The starting design was a 63-residue minibinder made of a long first helix, a short loop and a second helix. Its target was a bacterial phasin domain-containing protein, possibly just one domain of it, and the model could not place the binder on it with any confidence.

Target sequence: MEKKRMARARATRRKQEEIPMIDEKKTQEKAVETMTVWADANQRVLSQMVEFSTAAAKESVRLYGELQQSAIEALREPQNVFKLFEVQMQAWTRSAERLQTSAEQAGKGIQETCTGVASKMKDVYSKN

Starting binder: MSSSLSGLSRRLRRRFFRAFLRYVAPILEDFHRELARILRDFGDEAGARFFESDWRAKKRRYA

Predicted structure:
Amino acid sequence: MEKKRMARARATRRKQEEIPMIDEKKTQEKAVETMTVWADANQRVLSQMVEFSTAAAKESVRLYGELQQSAIEALREPQNVFKLFEVQMQAWTRSAERLQTSAEQAGKGIQETCTGVASKMKDVYSKN
Amino acid sequence: MSSSLSGLSRRLRRRFFRAFLRYVAPILEDFHRELARILRDFGDEAGARFFESDWRAKKRRYA
């Protein structure tokens, strides 16, 4: 994080001794824009990951509850034990489907963020 | 078994999240490669190497 910015600032400083002040100011502005675009991208990607992690946590609790309830019901009626496997497979499948939808939404958000950041970075570096 | 409810829920959440990371890893890899290529096209080799290094650190978590 900060070491990355310091390394770029140091490289920029070294170039100052050869270039007029206009180049120095444009180089600093480009570095700031780059850091801003990158920081925004990291926050957006992290937000998508947190959204999925929240969905996974909620679904894990719900799935565990469904698995436990079906197991308790099987204990009350032992002749239905063979159906326990089917009911639990269905619960797992429903949870997987819900999480797949959440993962696709988060993945799409990450992809859109990455595409936009690449475009913005080209704009920053093509400015002279 | 008596203490497994919250422990199992955490293991399920972690398993789902790791599967998700494997799903998005190709997207992030292509993104870092594209950023590095763009920076190299504009002559910023140090910046390109930084983004490649950042991806290598993340990739280890997703494997």

Every structure and binding effect described here was computed, not measured. Each step altered the parent, meaning the best binder up to that point, and was judged against it.

The first change, L28->R in the first helix, was expected to reduce affinity. Neither version had a reliable pose, so no contact could explain the loss. Arginine puts a charge where leucine offers a nonpolar surface, which is generally costly if the position has to be buried.

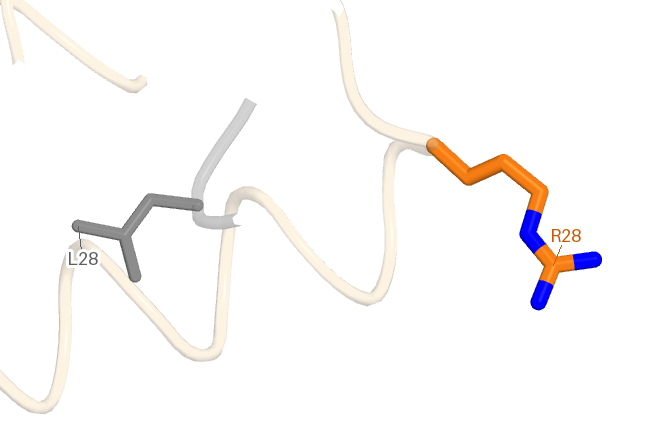
Binder change L28->R, with the old binder overlaid on the new pose, the old side chain gray and the new one orange; target residues, blue in the close-ups, are too distant to appear here. In every panel, a dashed line is a polar contact in that particular model; a bond that most other predictions lack is treated as absent in the text.

D54->N, in the second helix, left the predicted affinity about where it was. Trading the carboxylate for an amide of the same size did not settle the binder's position, so removing this charge was apparently not enough by itself. The starting design remained the parent.

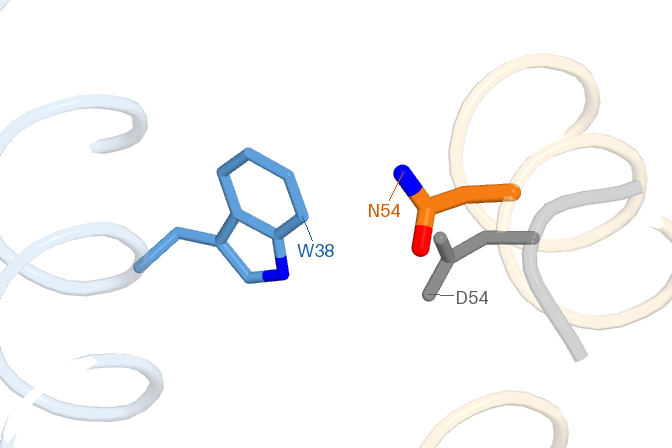
Binder change D54->N, with target W38.

F17->Q also performed much like the parent in silico and was not kept. It replaced an aromatic ring on the first helix with a polar side chain, but with both poses uncertain, the tie said little about what the ring might do in a well-formed interface.

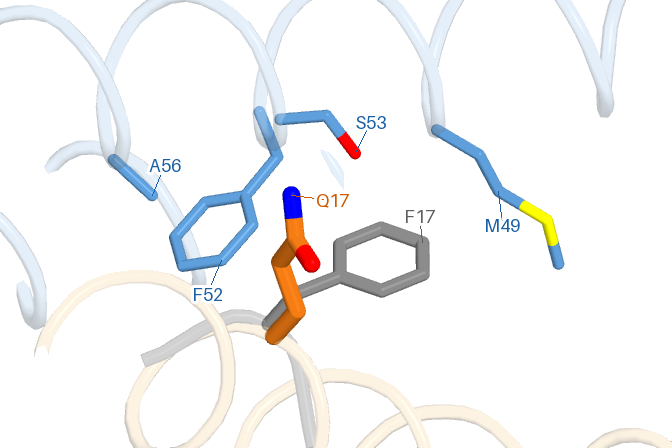
Binder change F17->Q, with target M49, F52, S53 and A56.

The predicted effect of I38->V + F50->M was negative. One change shortened a side chain on the first helix, and the other replaced a ring on the second with a flexible chain. Reduced hydrophobic bulk was a possible cause, although there were no dependable contacts to check and neither change was tested alone.

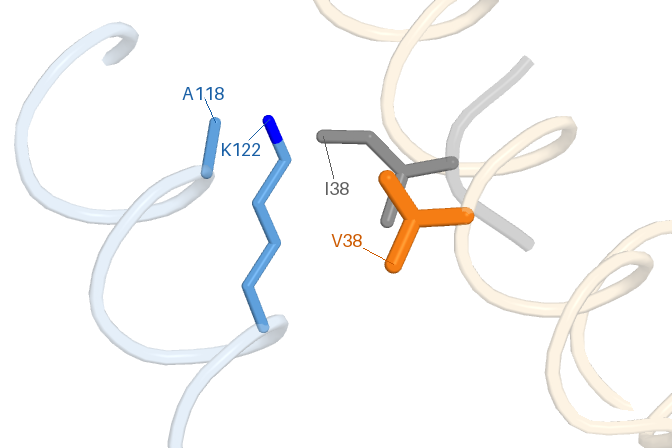
Binder change I38->V, with target A118 and K122.

With F51->Y, the binder was less likely to bind, by the model. The only addition was a hydroxyl on a ring in the second helix. Such a group can be costly if buried without a hydrogen-bond partner, but the pose stayed too uncertain to confirm that here.

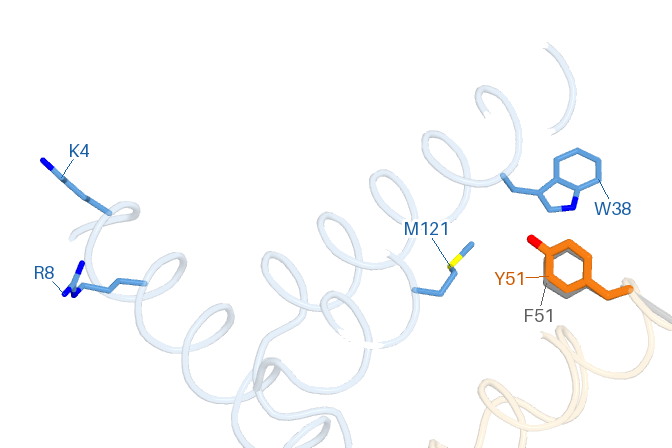
Binder change F51->Y, with target K4, R8, W38 and M121.

A46->E underperformed in silico. It put a larger, negatively charged side chain near the beginning of the second helix. The binder still had no clear placement, which left the loss unexplained.

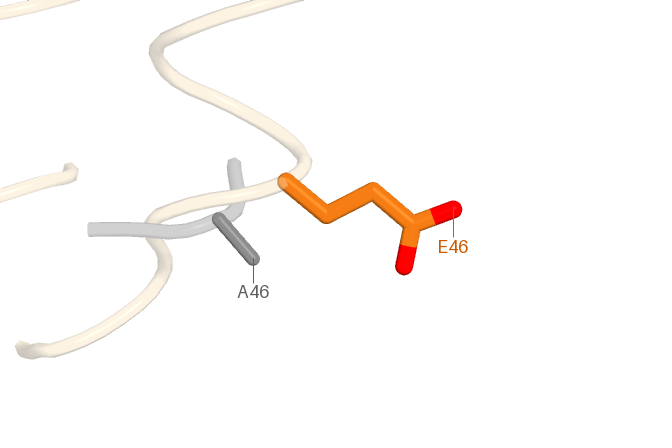
Binder change A46->E, with the old binder overlaid on the new pose and no target residue near enough to draw.

The pair I27->Y + F42->A was predicted to destabilize the complex. It added a ring partway along the first helix and removed one at its end. Without a trustworthy pose, neither crowding at the first site nor lost surface at the second could be singled out.

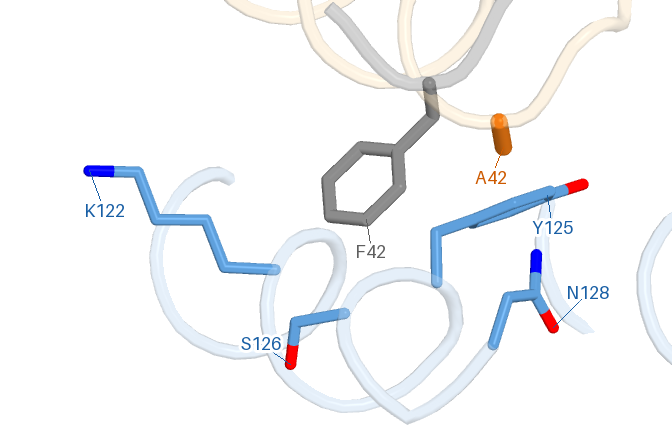
Binder change F42->A, with target K122, Y125, S126 and N128.

For L12->E, the model pointed to reduced affinity, and the starting design again stayed the parent. Glutamate may have removed a useful nonpolar patch from the arginine-rich early part of the first helix, though neither version was positioned well enough to show this.

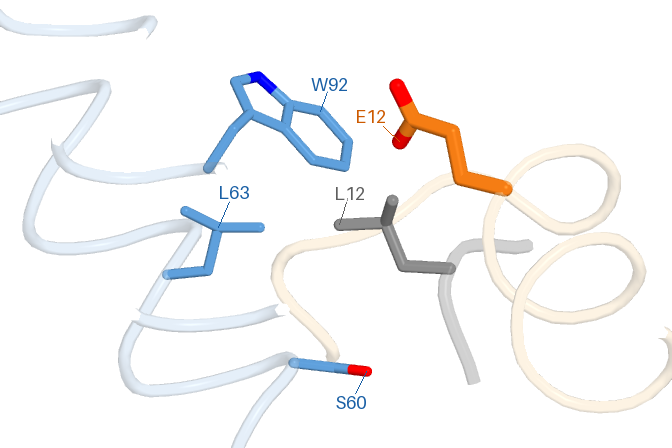
Binder change L12->E, with target S60, L63 and W92.

D54->Q was expected to enhance affinity greatly, and the variant became the parent. The binder now took up a well-defined pose, with its Q54 lying against target W38. Asparagine had removed the same charge to no benefit, so the extra methylene of glutamine probably mattered. It could help the side chain reach the broad face of the tryptophan, and glutamine also suits a helix better than either aspartate or asparagine.

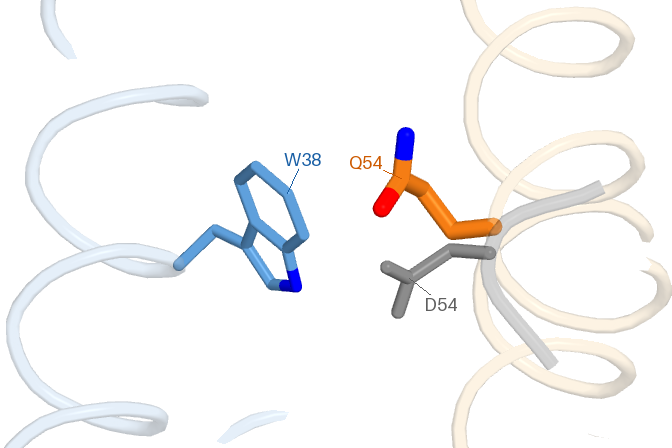
Binder change D54->Q, with target W38.

Against this new parent, L28->F underperformed by a wide margin in silico. Binder L28 had rested on target V45, and with phenylalanine the defined pose was lost. Since arginine had also done worse at this position, the site seemed to prefer a nonpolar side chain of moderate size, with little room for a rigid ring.

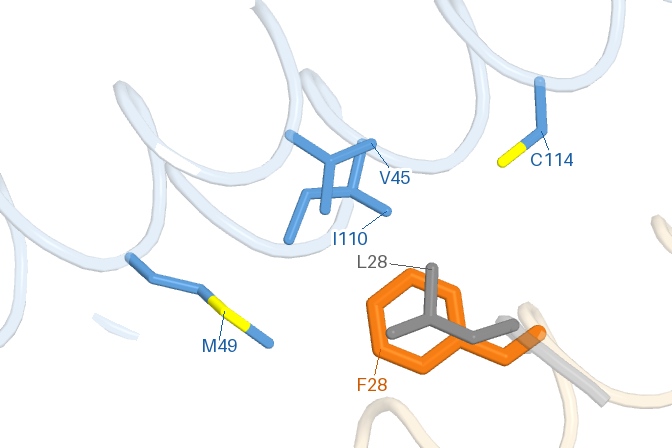
Binder change L28->F, with target V45, M49, I110 and C114.

K58->M had a positive predicted effect and was carried forward alongside Q54. Neither lysine nor methionine at this second-helix position kept a consistent contact with the target, so direct packing did not explain the gain. The differences appeared along the first helix, where binder L12, R13 and F16 picked up target A57, T54 and S53, respectively. Meanwhile binder L5 left target Y64, binder L12 left target W92, and binder F17 left target S53. Methionine may have acted indirectly, through the binder's own fold or its lower positive charge.

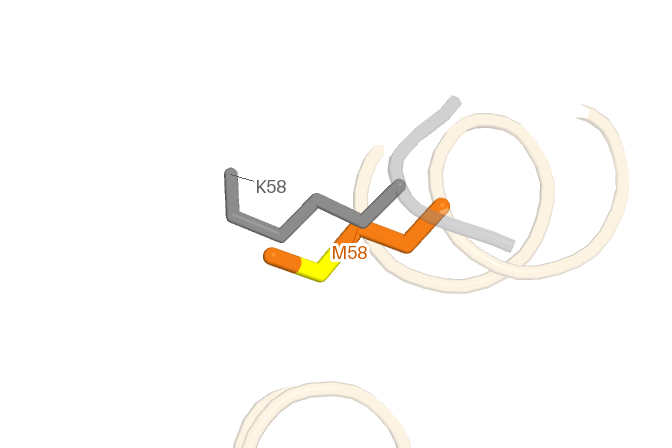
Binder change K58->M, with no target residue near enough to draw.

V24->F + F42->D was predicted to destabilize the complex severely. In the parent, binder V24 met target I110, while binder F42 lay against target Y125 and S126. The variant could no longer be placed reliably. A ring may have overfilled the space that valine occupied, and aspartate would be a poor substitute for an aromatic neighbour of tyrosine, but this step could not separate the two effects.

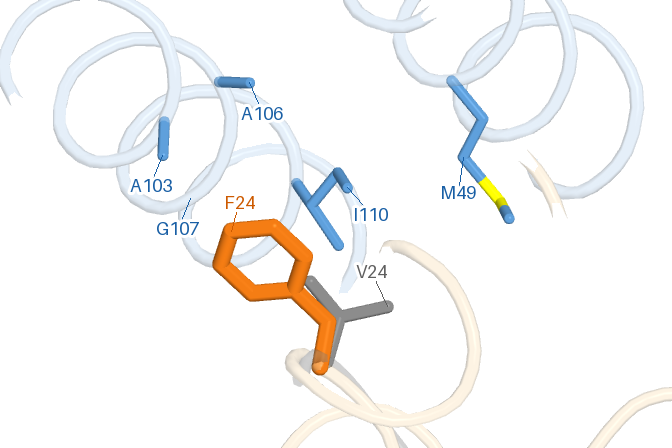
Binder change V24->F, with target M49, A103, A106, G107 and I110.

By the model, L35->V + Q54->I made binding far less likely. The local partners did not account for this, since binder position 35 still touched target A118 and M121, and position 54 still touched target W38. Farther away, the first helix gave up its recently gained contacts with target A57, T54 and S53 and formed others with target Y64, W92 and A56. Both new residues branch at the beta carbon and favor helices less than those they replaced, so either might have kept its neighbours while fitting them less well.

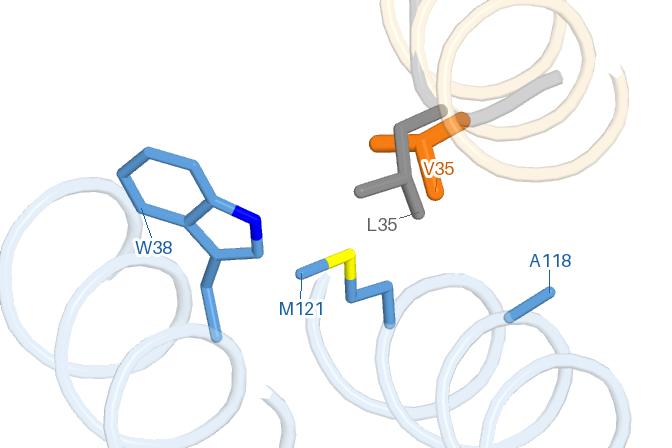
Binder change L35->V, with target W38, A118 and M121.

The predicted effect of H32->F + F42->A was strongly negative. Binder H32 had both rested against target W38 and formed a hydrogen bond with it, which a phenylalanine side chain cannot do. Alanine at binder position 42 removed the ring that had covered target Y125 and S126. With both changes present, the model found no convincing pose.

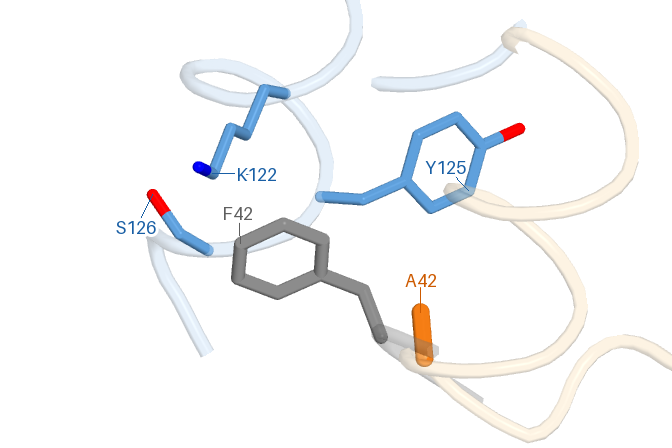
Binder change F42->A, made together with H32->F, with target K122, Y125 and S126.

On its own, F42->A was expected to reduce affinity, though less drastically. The alanine still reached target Y125 but lost S126, consistent with a large side chain being needed to cover this end of the site. The early part of the first helix also rearranged its contacts, with binder F16 leaving target S53 and binder F17 meeting target F52 and S53. Because the pose survived here, H32->F had probably added to the damage in the previous step.

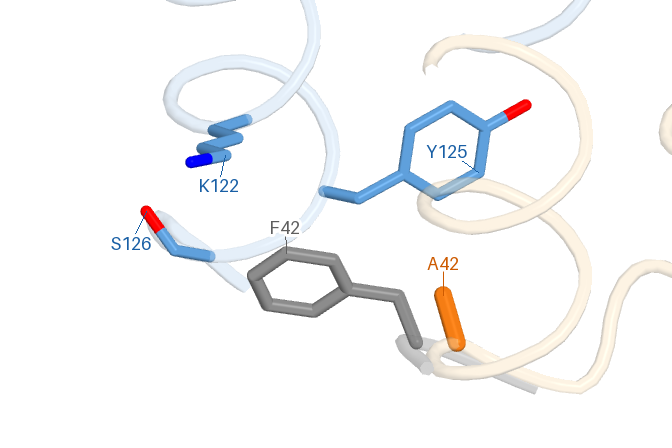
Binder change F42->A alone, with target K122, Y125 and S126.

L39->A underperformed the parent in silico. Leucine at this first-helix position had spanned target M121 and Y125, whereas alanine reached only Y125. Binder I38 gained a contact with that tyrosine, but binder L12, R13 and F16 lost theirs with target A57, T54 and S53. The missing nonpolar packing against methionine was a plausible part of the cost.

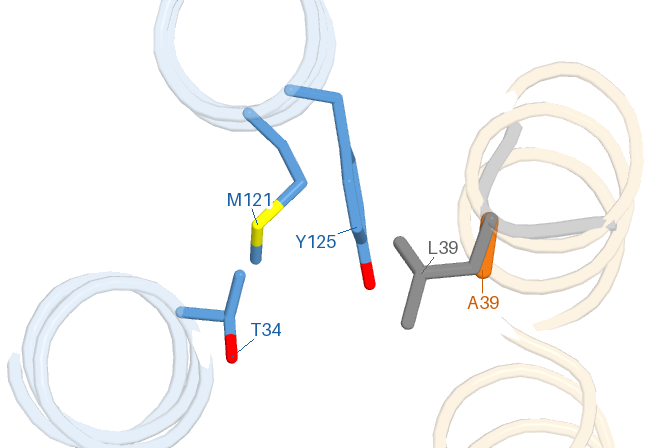
Binder change L39->A, with target T34, M121 and Y125.

L21->F + L39->A was predicted to stabilize the complex, and both changes entered the parent. Since the alanine alone had just done worse in the same background, the gain could be traced to F21, at least in the company of A39. Binder position 21, on the first helix, touched target M49 before and after, and the ring probably offered a broader surface to the methionine, whose sulfur often pairs well with aromatic groups.

Binder A39 again touched only target Y125, joined there by binder I38. Binder F51 exchanged target T34 for M121, perhaps covering what the leucine had vacated, and binder Y62 took over target L46 from binder F17. Binder H32 lost its packing against target W38 but retained the hydrogen bond.

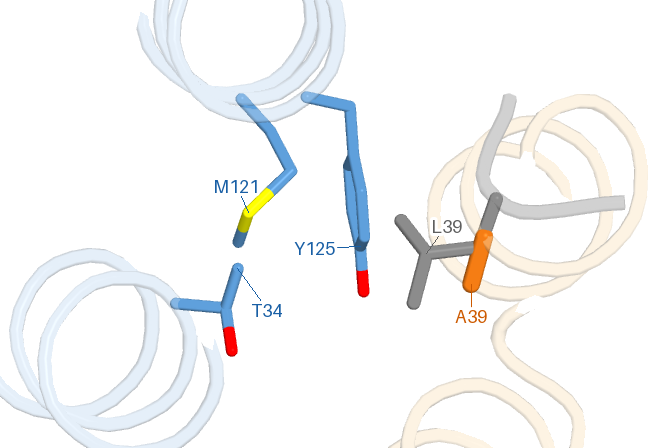
Binder change L39->A, made together with L21->F, with target T34, M121 and Y125.

A large drop in affinity was predicted for F20->P + D44->L. Binder F20 had nestled among target M49, F52, A103, A106 and I110, while D44, in the binder's loop, had leaned on target Y125 and hydrogen-bonded to it. The variant had no dependable pose. Proline removed the ring and was likely to disturb the helix, and a leucine side chain could not supply a hydrogen bond, so either change could have contributed.

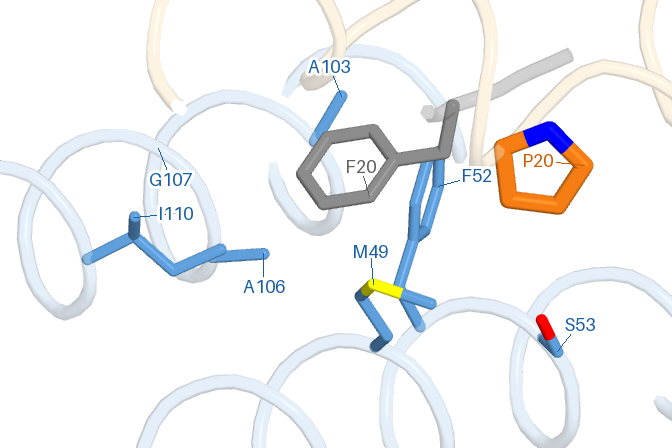
Binder change F20->P, with target M49, F52, S53, A103, A106, G107 and I110.

I27->P underperformed heavily in silico. Isoleucine had touched target Q111, and proline touched target G107 and I110 as well, but the binder as a whole shifted. Its L12 and R13 lost their hold around target T54 and A57, while its L8, R11 and L12 met target Y64, W92 and S60. Proline lacks the backbone hydrogen-bond donor that the middle of a helix needs, so the new contacts probably reflected distortion more than a better fit.

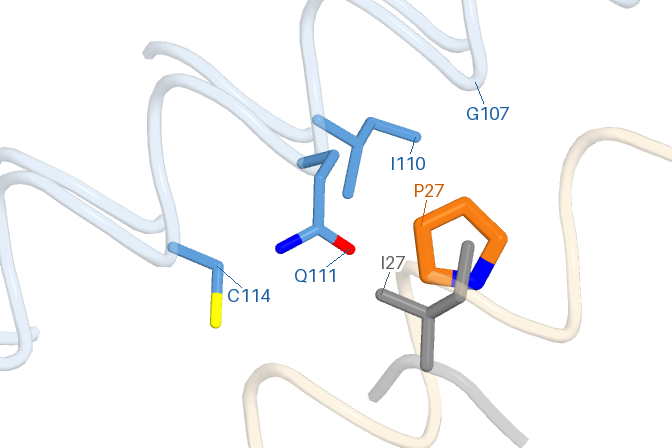
Binder change I27->P, with target G107, I110, Q111 and C114.

The best design in the series carried L21->F + L39->A + D54->Q + K58->M. It far outperformed the starting design in silico and had a confidently modelled interface.

Final binder: MSSSLSGLSRRLRRRFFRAFFRYVAPILEDFHRELARIARDFGDEAGARFFESQWRAMKRRYA

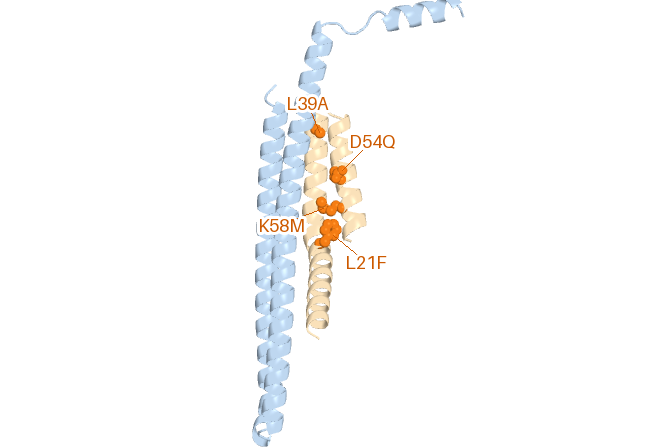
The whole final complex, with the target pale blue, the binder pale orange and the side chains that differ from the start as orange spheres.

For this target, the predictions favor a long, unbroken helix that presents a mostly nonpolar face to the target's helices. Toward one end, binder L12, R13 and F16 cover the area around target A57, and the rings of binder F17, F20 and F21 gather around target M49. The middle appears to suit aliphatic side chains of modest size, with binder V24, I27 and L28 on target I110, Q111 and V45, followed by the ring of binder F31 on target A41, C114 and V117. Farther along, binder L35 and I38 meet target A118, and target Y125 is served by a ring at binder position 42 and a hydrogen-bonding aspartate at 44. Alanine at binder position 39 was favored only together with F21.

Target W38 anchors the second helix through binder F50, F51 and Q54, and also hydrogen-bonds with H32 on the binder's first helix. The predictions favor glutamine over the shorter aspartate or asparagine at binder position 54, and methionine over lysine at 58 despite its lack of steady contact. On the binder, they weigh against proline within the long helix, glutamate at 12 or 46, arginine or phenylalanine at 28, tyrosine at 51, and loss of the ring at 42.